# Mutational analysis of a minibinder against ClpS

The target is the bacterial ATP-dependent Clp protease adapter protein ClpS.

Target sequence: MSTEVLEKRSTSTVRKPAPRYRVLLHNDDFNTMEYVVQTLMKAVAGMTQPQAVNIMMEAHTNGVALVITCALEPAEFYCETLKNHGLSSTIEPDE

Starting binder sequence: DEEEEKEEEAEELGKKLFLVLRMAFRLDRVKRAIEKARKKIAEKSPGSEEAEKIIKIMDEILEVIREEIKFLEEEWKRLKKALEAQ

Folding the sequences together gives this model.
Amino acid sequence: MSTEVLEKRSTSTVRKPAPRYRVLLHNDDFNTMEYVVQTLMKAVAGMTQPQAVNIMMEAHTNGVALVITCALEPAEFYCETLKNHGLSSTIEPDE
Amino acid sequence: DEEEEKEEEAEELGKKLFLVLRMAFRLDRVKRAIEKARKKIAEKSPGSEEAEKIIKIMDEILEVIREEIKFLEEEWKRLKKALEAQ
Repeated sequence: MSTEVLEKRSTSTVRKPAPRYRVLLHNDDFNTMEYVVQTLMKAVAGMTQPQAVNIMMEAHTNGVALVITCALEPAEFYCETLKNHGLSSTIEPDE
Repeated sequence: DEEEEKEEEAEELGKKLFLVLRMAFRLDRVKRAIEKARKKIAEKSPGSEEAEKIIKIMDEILEVIREEIKFLEEEWKRLKKALEAQ
């Protein structure tokens, strides 16, 4: 747990870390491997095919995989986008 | 020398990883095709003795495919870990 979470105001402004959220992809047997990969690439800007393949395979082997870590609002958007495409996704605080 | 040997090892692991992924994706396509056909047969011929026999064969094939995909997923995990240790 980071001690920099607390906001302090003394002689200078100390910025606290922005809350971070992990977007998770859960394994499901409904969608094909190919569809999951293509959907991840469409949903997450800048995601390459090798990255999407690794995320899909990790979800298959471990039951869950990290898609991206970001601020709450983008995380909610990514999660809802993945759900709207039929994938199983959740978000959780990054500690 | 040692550095050249490490590079050759990493390249070989990468080739194996690619083959494992290719096989997994291909088996997944076959699994989906069989699942789609199974659903269609069940919907069009409910209660048919012939349909039930075909579905049973499809389920046996699906089980083998699922087991092989699981094996390939474990191989992917092993190869990826070995590649990261390079």

Every structure and every statement about binding here comes from computation, not from experiment.

1. The F25L/K80P variant's predicted affinity sinks far below that of the template, meaning the best design so far, here the starting binder. In the template, F25 on binder helix 1 lies against target M33, E34, V37, V53 and M56, while K80 on helix 2 only grazes target N54. The variant cannot be placed reliably on the target. Leucine may cover this largely nonpolar patch less well than a ring, and proline tends to break helices, so either mutation could be responsible. Neither is kept.

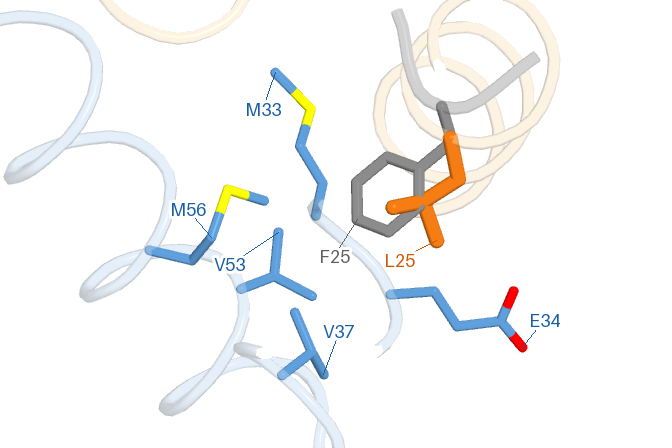
F25L beside target M33, E34, V37, V53 and M56, with the old side chain in gray, the new one in orange and target residues in blue. These views use one predicted model apiece and draw its polar contacts as dashes; a bond that most other predictions lack is treated as absent in the text.

2. Per the model, D28N/R32M severely impairs recognition of the target. On helix 1, binder D28 touches target M33 and hydrogen-bonds to its backbone, and binder R32 rests on target T32. The variant has no dependable binding geometry. A carboxylate is a strong acceptor for a backbone NH, and a neutral amide may be a poor substitute, although the paired mutations prevent a firm attribution. The template is unchanged.

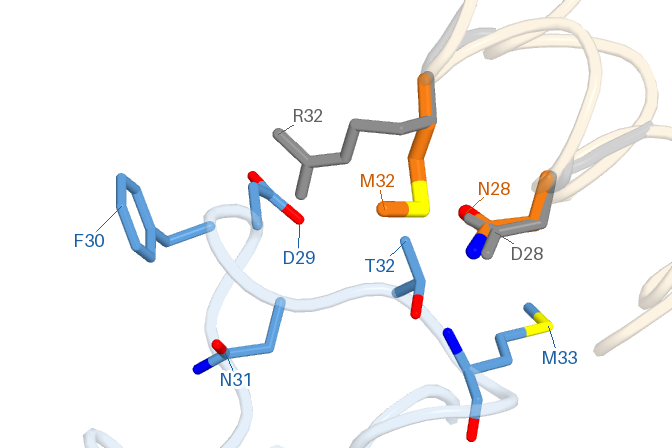
D28N/R32M, with the variant superimposed on the earlier design's pose, beside target D29, F30, N31, T32 and M33.

3. The K80A variant should bind the target more tightly than the template. Binder K80 only brushes target N54, and A80 makes no lasting contact. Elsewhere, binder W76 gains packing against target P50 and V53, while binder L21, F25 and E73 lose packing against target M57, M56 and T61, respectively. The benefit may therefore be indirect: alanine favors helices and could let helix 2 settle differently. This design becomes the template.

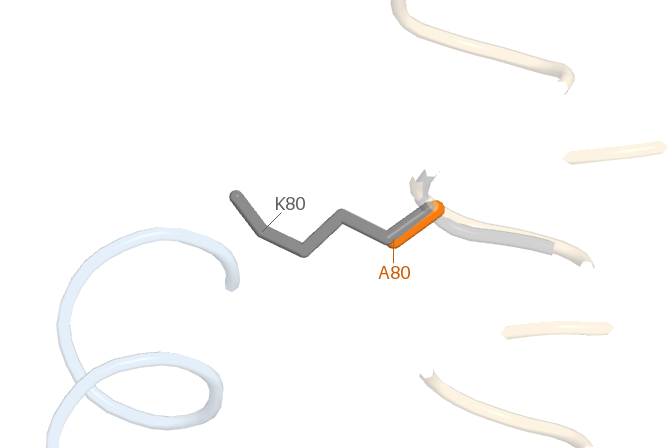
K80A, with the old binder superimposed on the new pose and no target residue near enough to draw.

4. Carrying F25Y, the binder is predicted to bind far worse than the template. Binder F25 sits against target M33, E34 and V37, whereas the tyrosine variant yields no trustworthy complex. The added hydroxyl may be hard to accommodate as this particular template sits on the target, but there are no new contacts to confirm that. F25 stays.

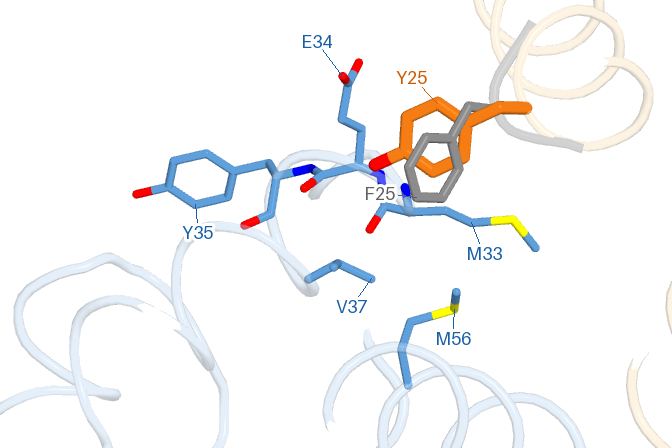
F25Y, with the variant superimposed on the earlier design's pose, beside target M33, E34, Y35, V37 and M56.

5. For R32M/W76Y, the affinity prediction points up. In the current template, binder R32 hydrogen-bonds to the backbone of target loop residues D29, F30 and N31 and leans on T32. M32 gives up those bonds and lies along target F30, N31 and T32. On helix 2, Y76 retains the tryptophan's contacts with target V53 and M57 but not with P50. A flexible nonpolar chain may suit the loop, or a smaller ring may fit the target helix better; their contributions cannot be separated. Both mutations enter the template.

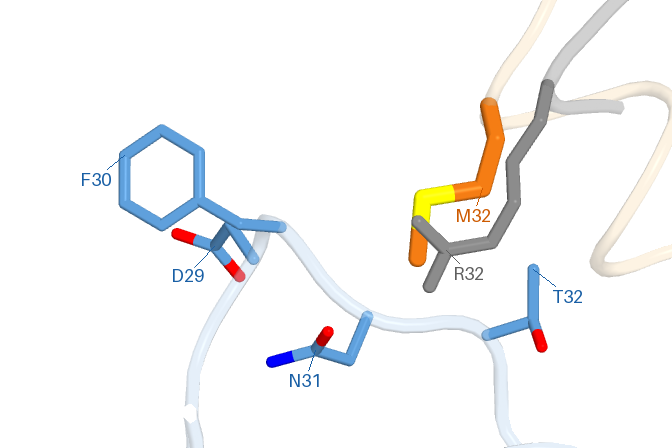
R32M beside target D29, F30, N31 and T32.

6. The E35A/Y76R variant's computed affinity falls far below the template's. Binder E35, on helix 1, has only a marginal contact with target D29, and A35 has none that persists. Binder R76 still touches target V53 and adds a hydrogen bond to N54, but loses the tyrosine's packing on M57. Replacing a ring with a charge over this nonpolar surface is the likelier cause, though E35A may contribute. Both are discarded.

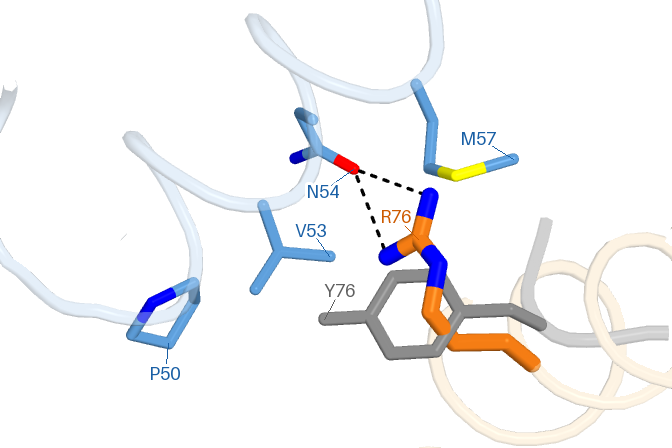
Y76R beside target P50, V53, N54 and M57.

7. Per the model, R66N impairs recognition of the target. Neither arginine nor asparagine at this position on binder helix 2 makes a sustained contact with the target, so the contacts do not explain the loss. Asparagine's low helix propensity is one possible cause. The template keeps R66.

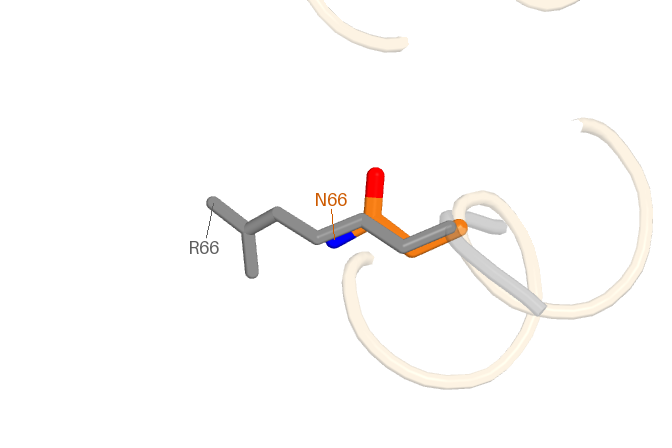
R66N, with no target residue near enough to draw.

8. The M32K variant should bind the target less tightly than the template. Binder M32 lies against target F30, N31 and T32, while K32 reaches only F30 and T32. Lysine is similarly long and flexible, but it ends in a charge that finds no bonding partner here. This suggests that the loop is better matched by an uncharged chain, and M32 is retained.

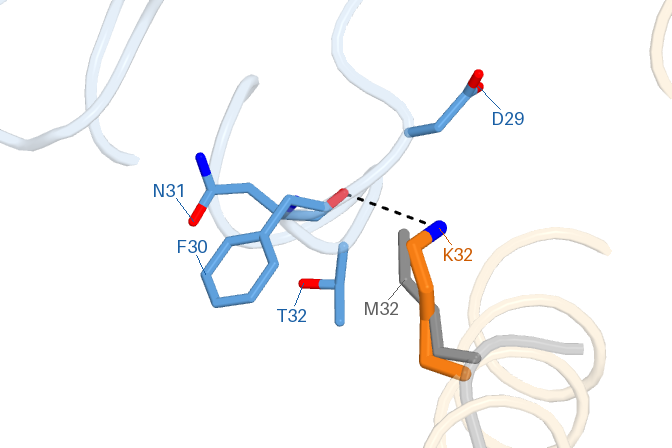
M32K beside target D29, F30, N31 and T32.

9. Carrying R29E, the binder is expected to bind about as well as the template. R29, on binder helix 1, forms a salt bridge with target E34 in the starting design but scarcely meets it in the current template. E29 places a like charge near target E34, and binder E73 loses its packing on target H60. That a charge reversal is tolerated suggests the pairing matters little by this stage, perhaps because water screens it. The mutation is not adopted.

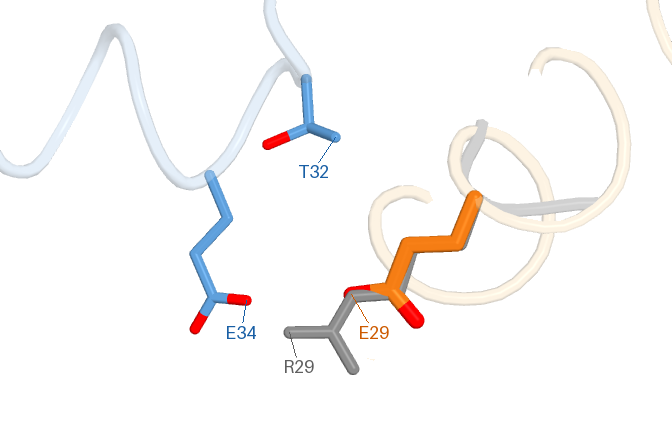
R29E beside target T32 and E34.

10. For E35K, the predicted shift in affinity is upward. Binder E35 only skims target D29, whereas K35 donates a hydrogen bond to that residue's backbone. The mutation also puts a positive charge in place of a negative one near an acidic residue, so both the new bond and relief of repulsion may help. K35 joins the template.

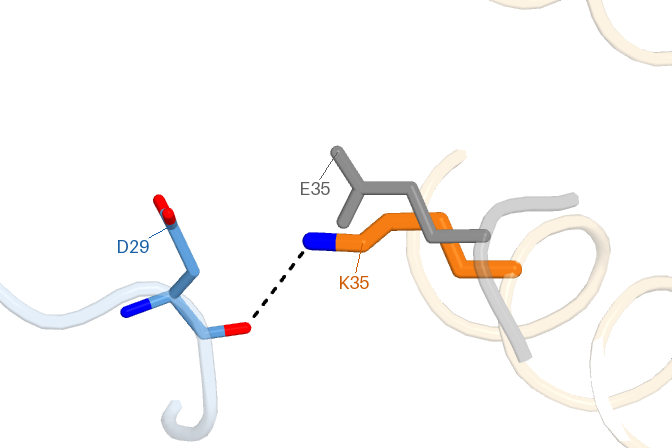
E35K beside target D29.

11. The K16Q/F25Y variant's modelled affinity stays about level with the template's. Binder position 16 makes no stable target contact as either lysine or glutamine. Binder Y25 keeps the packing on target M33 and E34 but loses V37. The contrast with design 4 suggests that tolerance of tyrosine depends on the rest of the binder, which now carries M32, K35 and Y76, as well as Q16 in this variant. Neither mutation is carried forward.

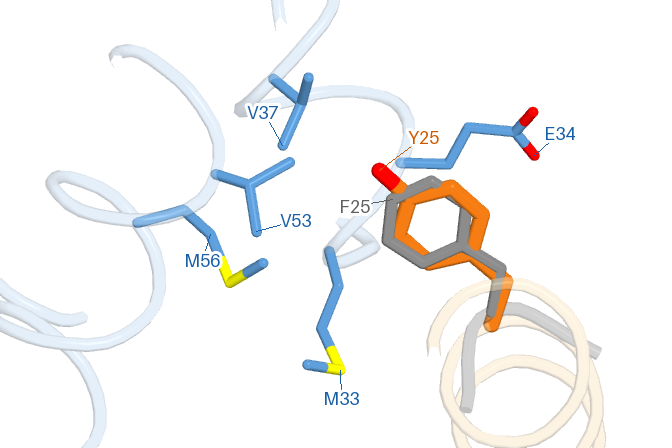
F25Y beside target M33, E34, V37, V53 and M56.

12. Per the model, F25T/M32S greatly weakens recognition of the target. Where binder F25 covers target M33, E34 and V37, T25 hardly reaches M33 and E34. Binder S32 likewise keeps only a trace of the methionine's contact with target T32. Elsewhere, binder R29 gains a salt bridge to target E34 and binder Y76 a hydrogen bond to target N54, while binder K77 loses its bond to target T61. The new polar contacts apparently cannot make up for what the smaller side chains give away. The template stands.

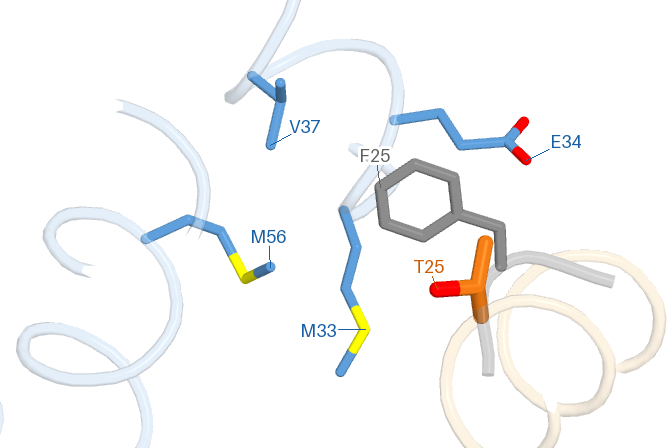
F25T beside target M33, E34, V37 and M56.

13. The F25Y variant should bind the target about as well as the template. As in design 11, binder Y25 meets target M33 and E34 but lacks the phenylalanine's contact with V37. K16Q is thus not needed for tyrosine to be tolerated, and the difference from design 4 presumably lies among R32M, E35K and W76Y. With no predicted gain, the template keeps F25.

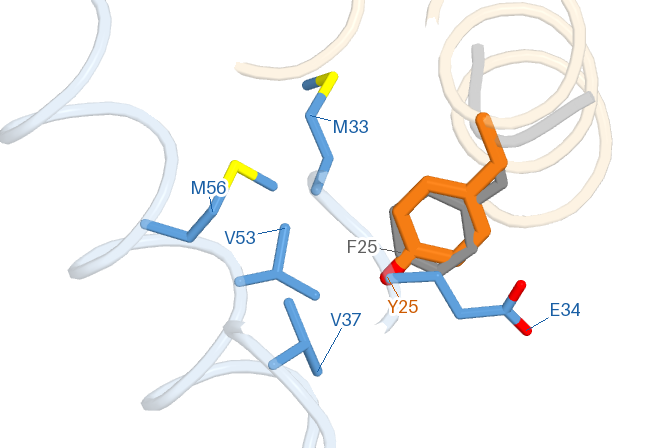
F25Y as a single mutation, beside target M33, E34, V37, V53 and M56.

14. Carrying F25L/D28A, the binder is predicted to bind far worse than the template. Binder F25 and D28 converge on target M33: the ring also covers E34 and V37, while the aspartate touches T32 and hydrogen-bonds to the M33 backbone. No reliable placement emerges for the variant. Alanine's side chain cannot make that bond and leucine offers less surface, so either or both may undermine the same anchoring site. Neither is kept.

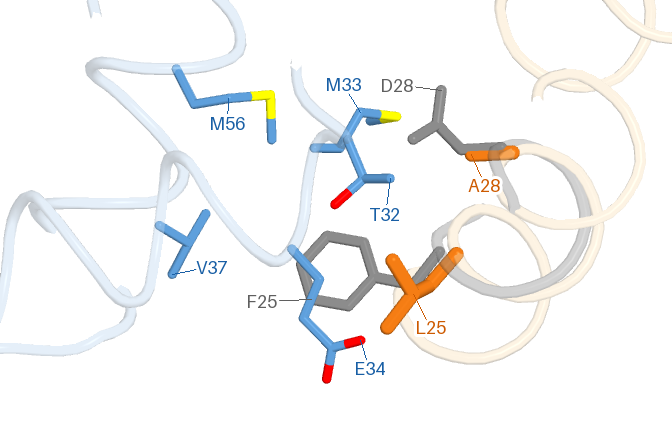
F25L/D28A, with the variant superimposed on the earlier design's pose, beside target T32, M33, E34, V37 and M56.

15. For E73F, the affinity prediction is essentially flat. Binder E73, on helix 2, lies against target M33, M57 and H60 and hydrogen-bonds to H60. F73 leaves H60 and spreads over target M33, V53, M56 and M57. Binder L21 and Y76 gain contacts with target Q49, and binder M32 with target F30. In exchange, binder K35 and K77 lose their hydrogen bonds to target D29 and T61, and binder Y76 leaves target M57. Gains and losses appear to cancel, and E73 stays.

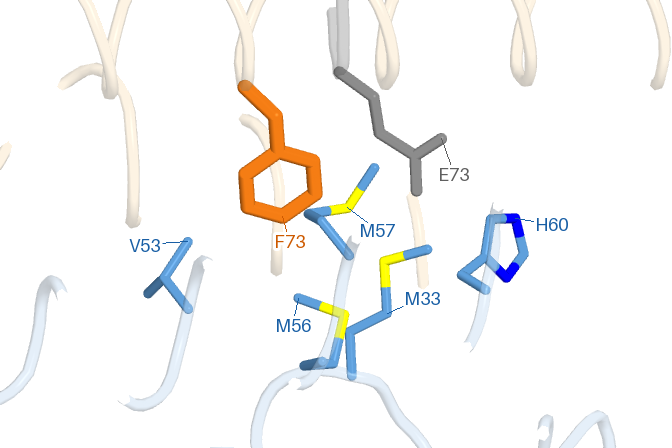
E73F beside target M33, V53, M56, M57 and H60.

16. The D28E variant's predicted affinity drops far below the template's. Binder D28 fits against target T32 and M33 and hydrogen-bonds to the M33 backbone, whereas the glutamate variant finds no convincing position on the target. The charge is conserved and the chain is just one methylene longer, which suggests that the site demands exact placement of the carboxylate. D28 is retained.

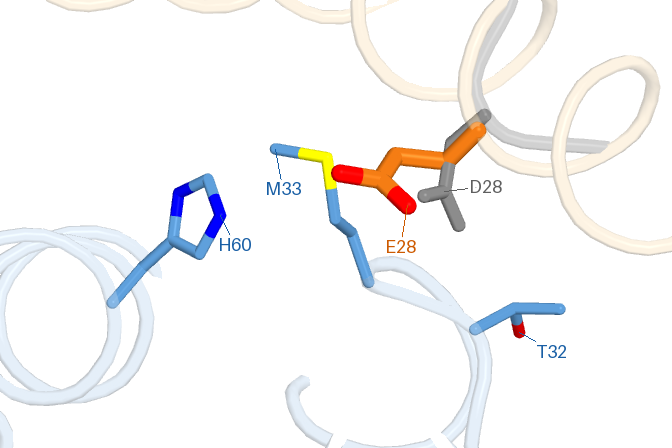
D28E, with the variant superimposed on the earlier design's pose, beside target T32, M33 and H60.

The best design overall is design 10, which carries R32M/E35K/W76Y/K80A. It is predicted to bind far better than the starting binder, and its interface is modelled with confidence.

Final binder sequence: DEEEEKEEEAEELGKKLFLVLRMAFRLDRVKMAIKKARKKIAEKSPGSEEAEKIIKIMDEILEVIREEIKFLEEEYKRLAKALEAQ

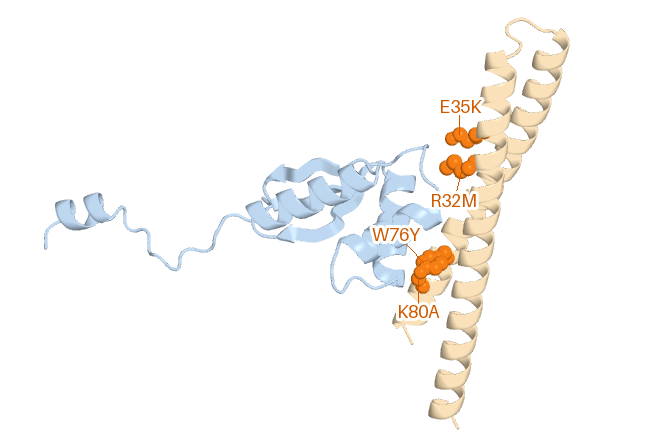
The whole final complex, with the target in pale blue, the binder in pale orange and the side chains that differ from the start as orange spheres.

The predictions favor a binder anchored around target M33 by helix 1. Binder position 28 calls for aspartate, bonded to the M33 backbone, and position 25 for an aromatic ring over target M33, E34 and V37. Phenylalanine is the safer ring, since tyrosine is tolerated only in some backgrounds. Along the adjoining target loop, the predictions prefer methionine to lysine at binder position 32, against T32, and lysine to glutamate at position 35, beside D29.

On helix 2, the favored arrangement has tyrosine at position 76 over target V53 and M57, and alanine at position 80. Position 73 accepts either glutamate bonded to target H60 or phenylalanine on the nearby nonpolar surface. Binder L21, I69 and K77 complete the interface at target V53, M33 and T61, respectively, though their preferences are untested.

The predictions argue against lengthening binder D28 and against asparagine at position 66, even though that position lies outside the interface. On the weaker evidence of paired mutations, they also discourage a neutral residue at position 28, smaller nonaromatic residues at 25, serine at 32, arginine at 76 and proline at 80.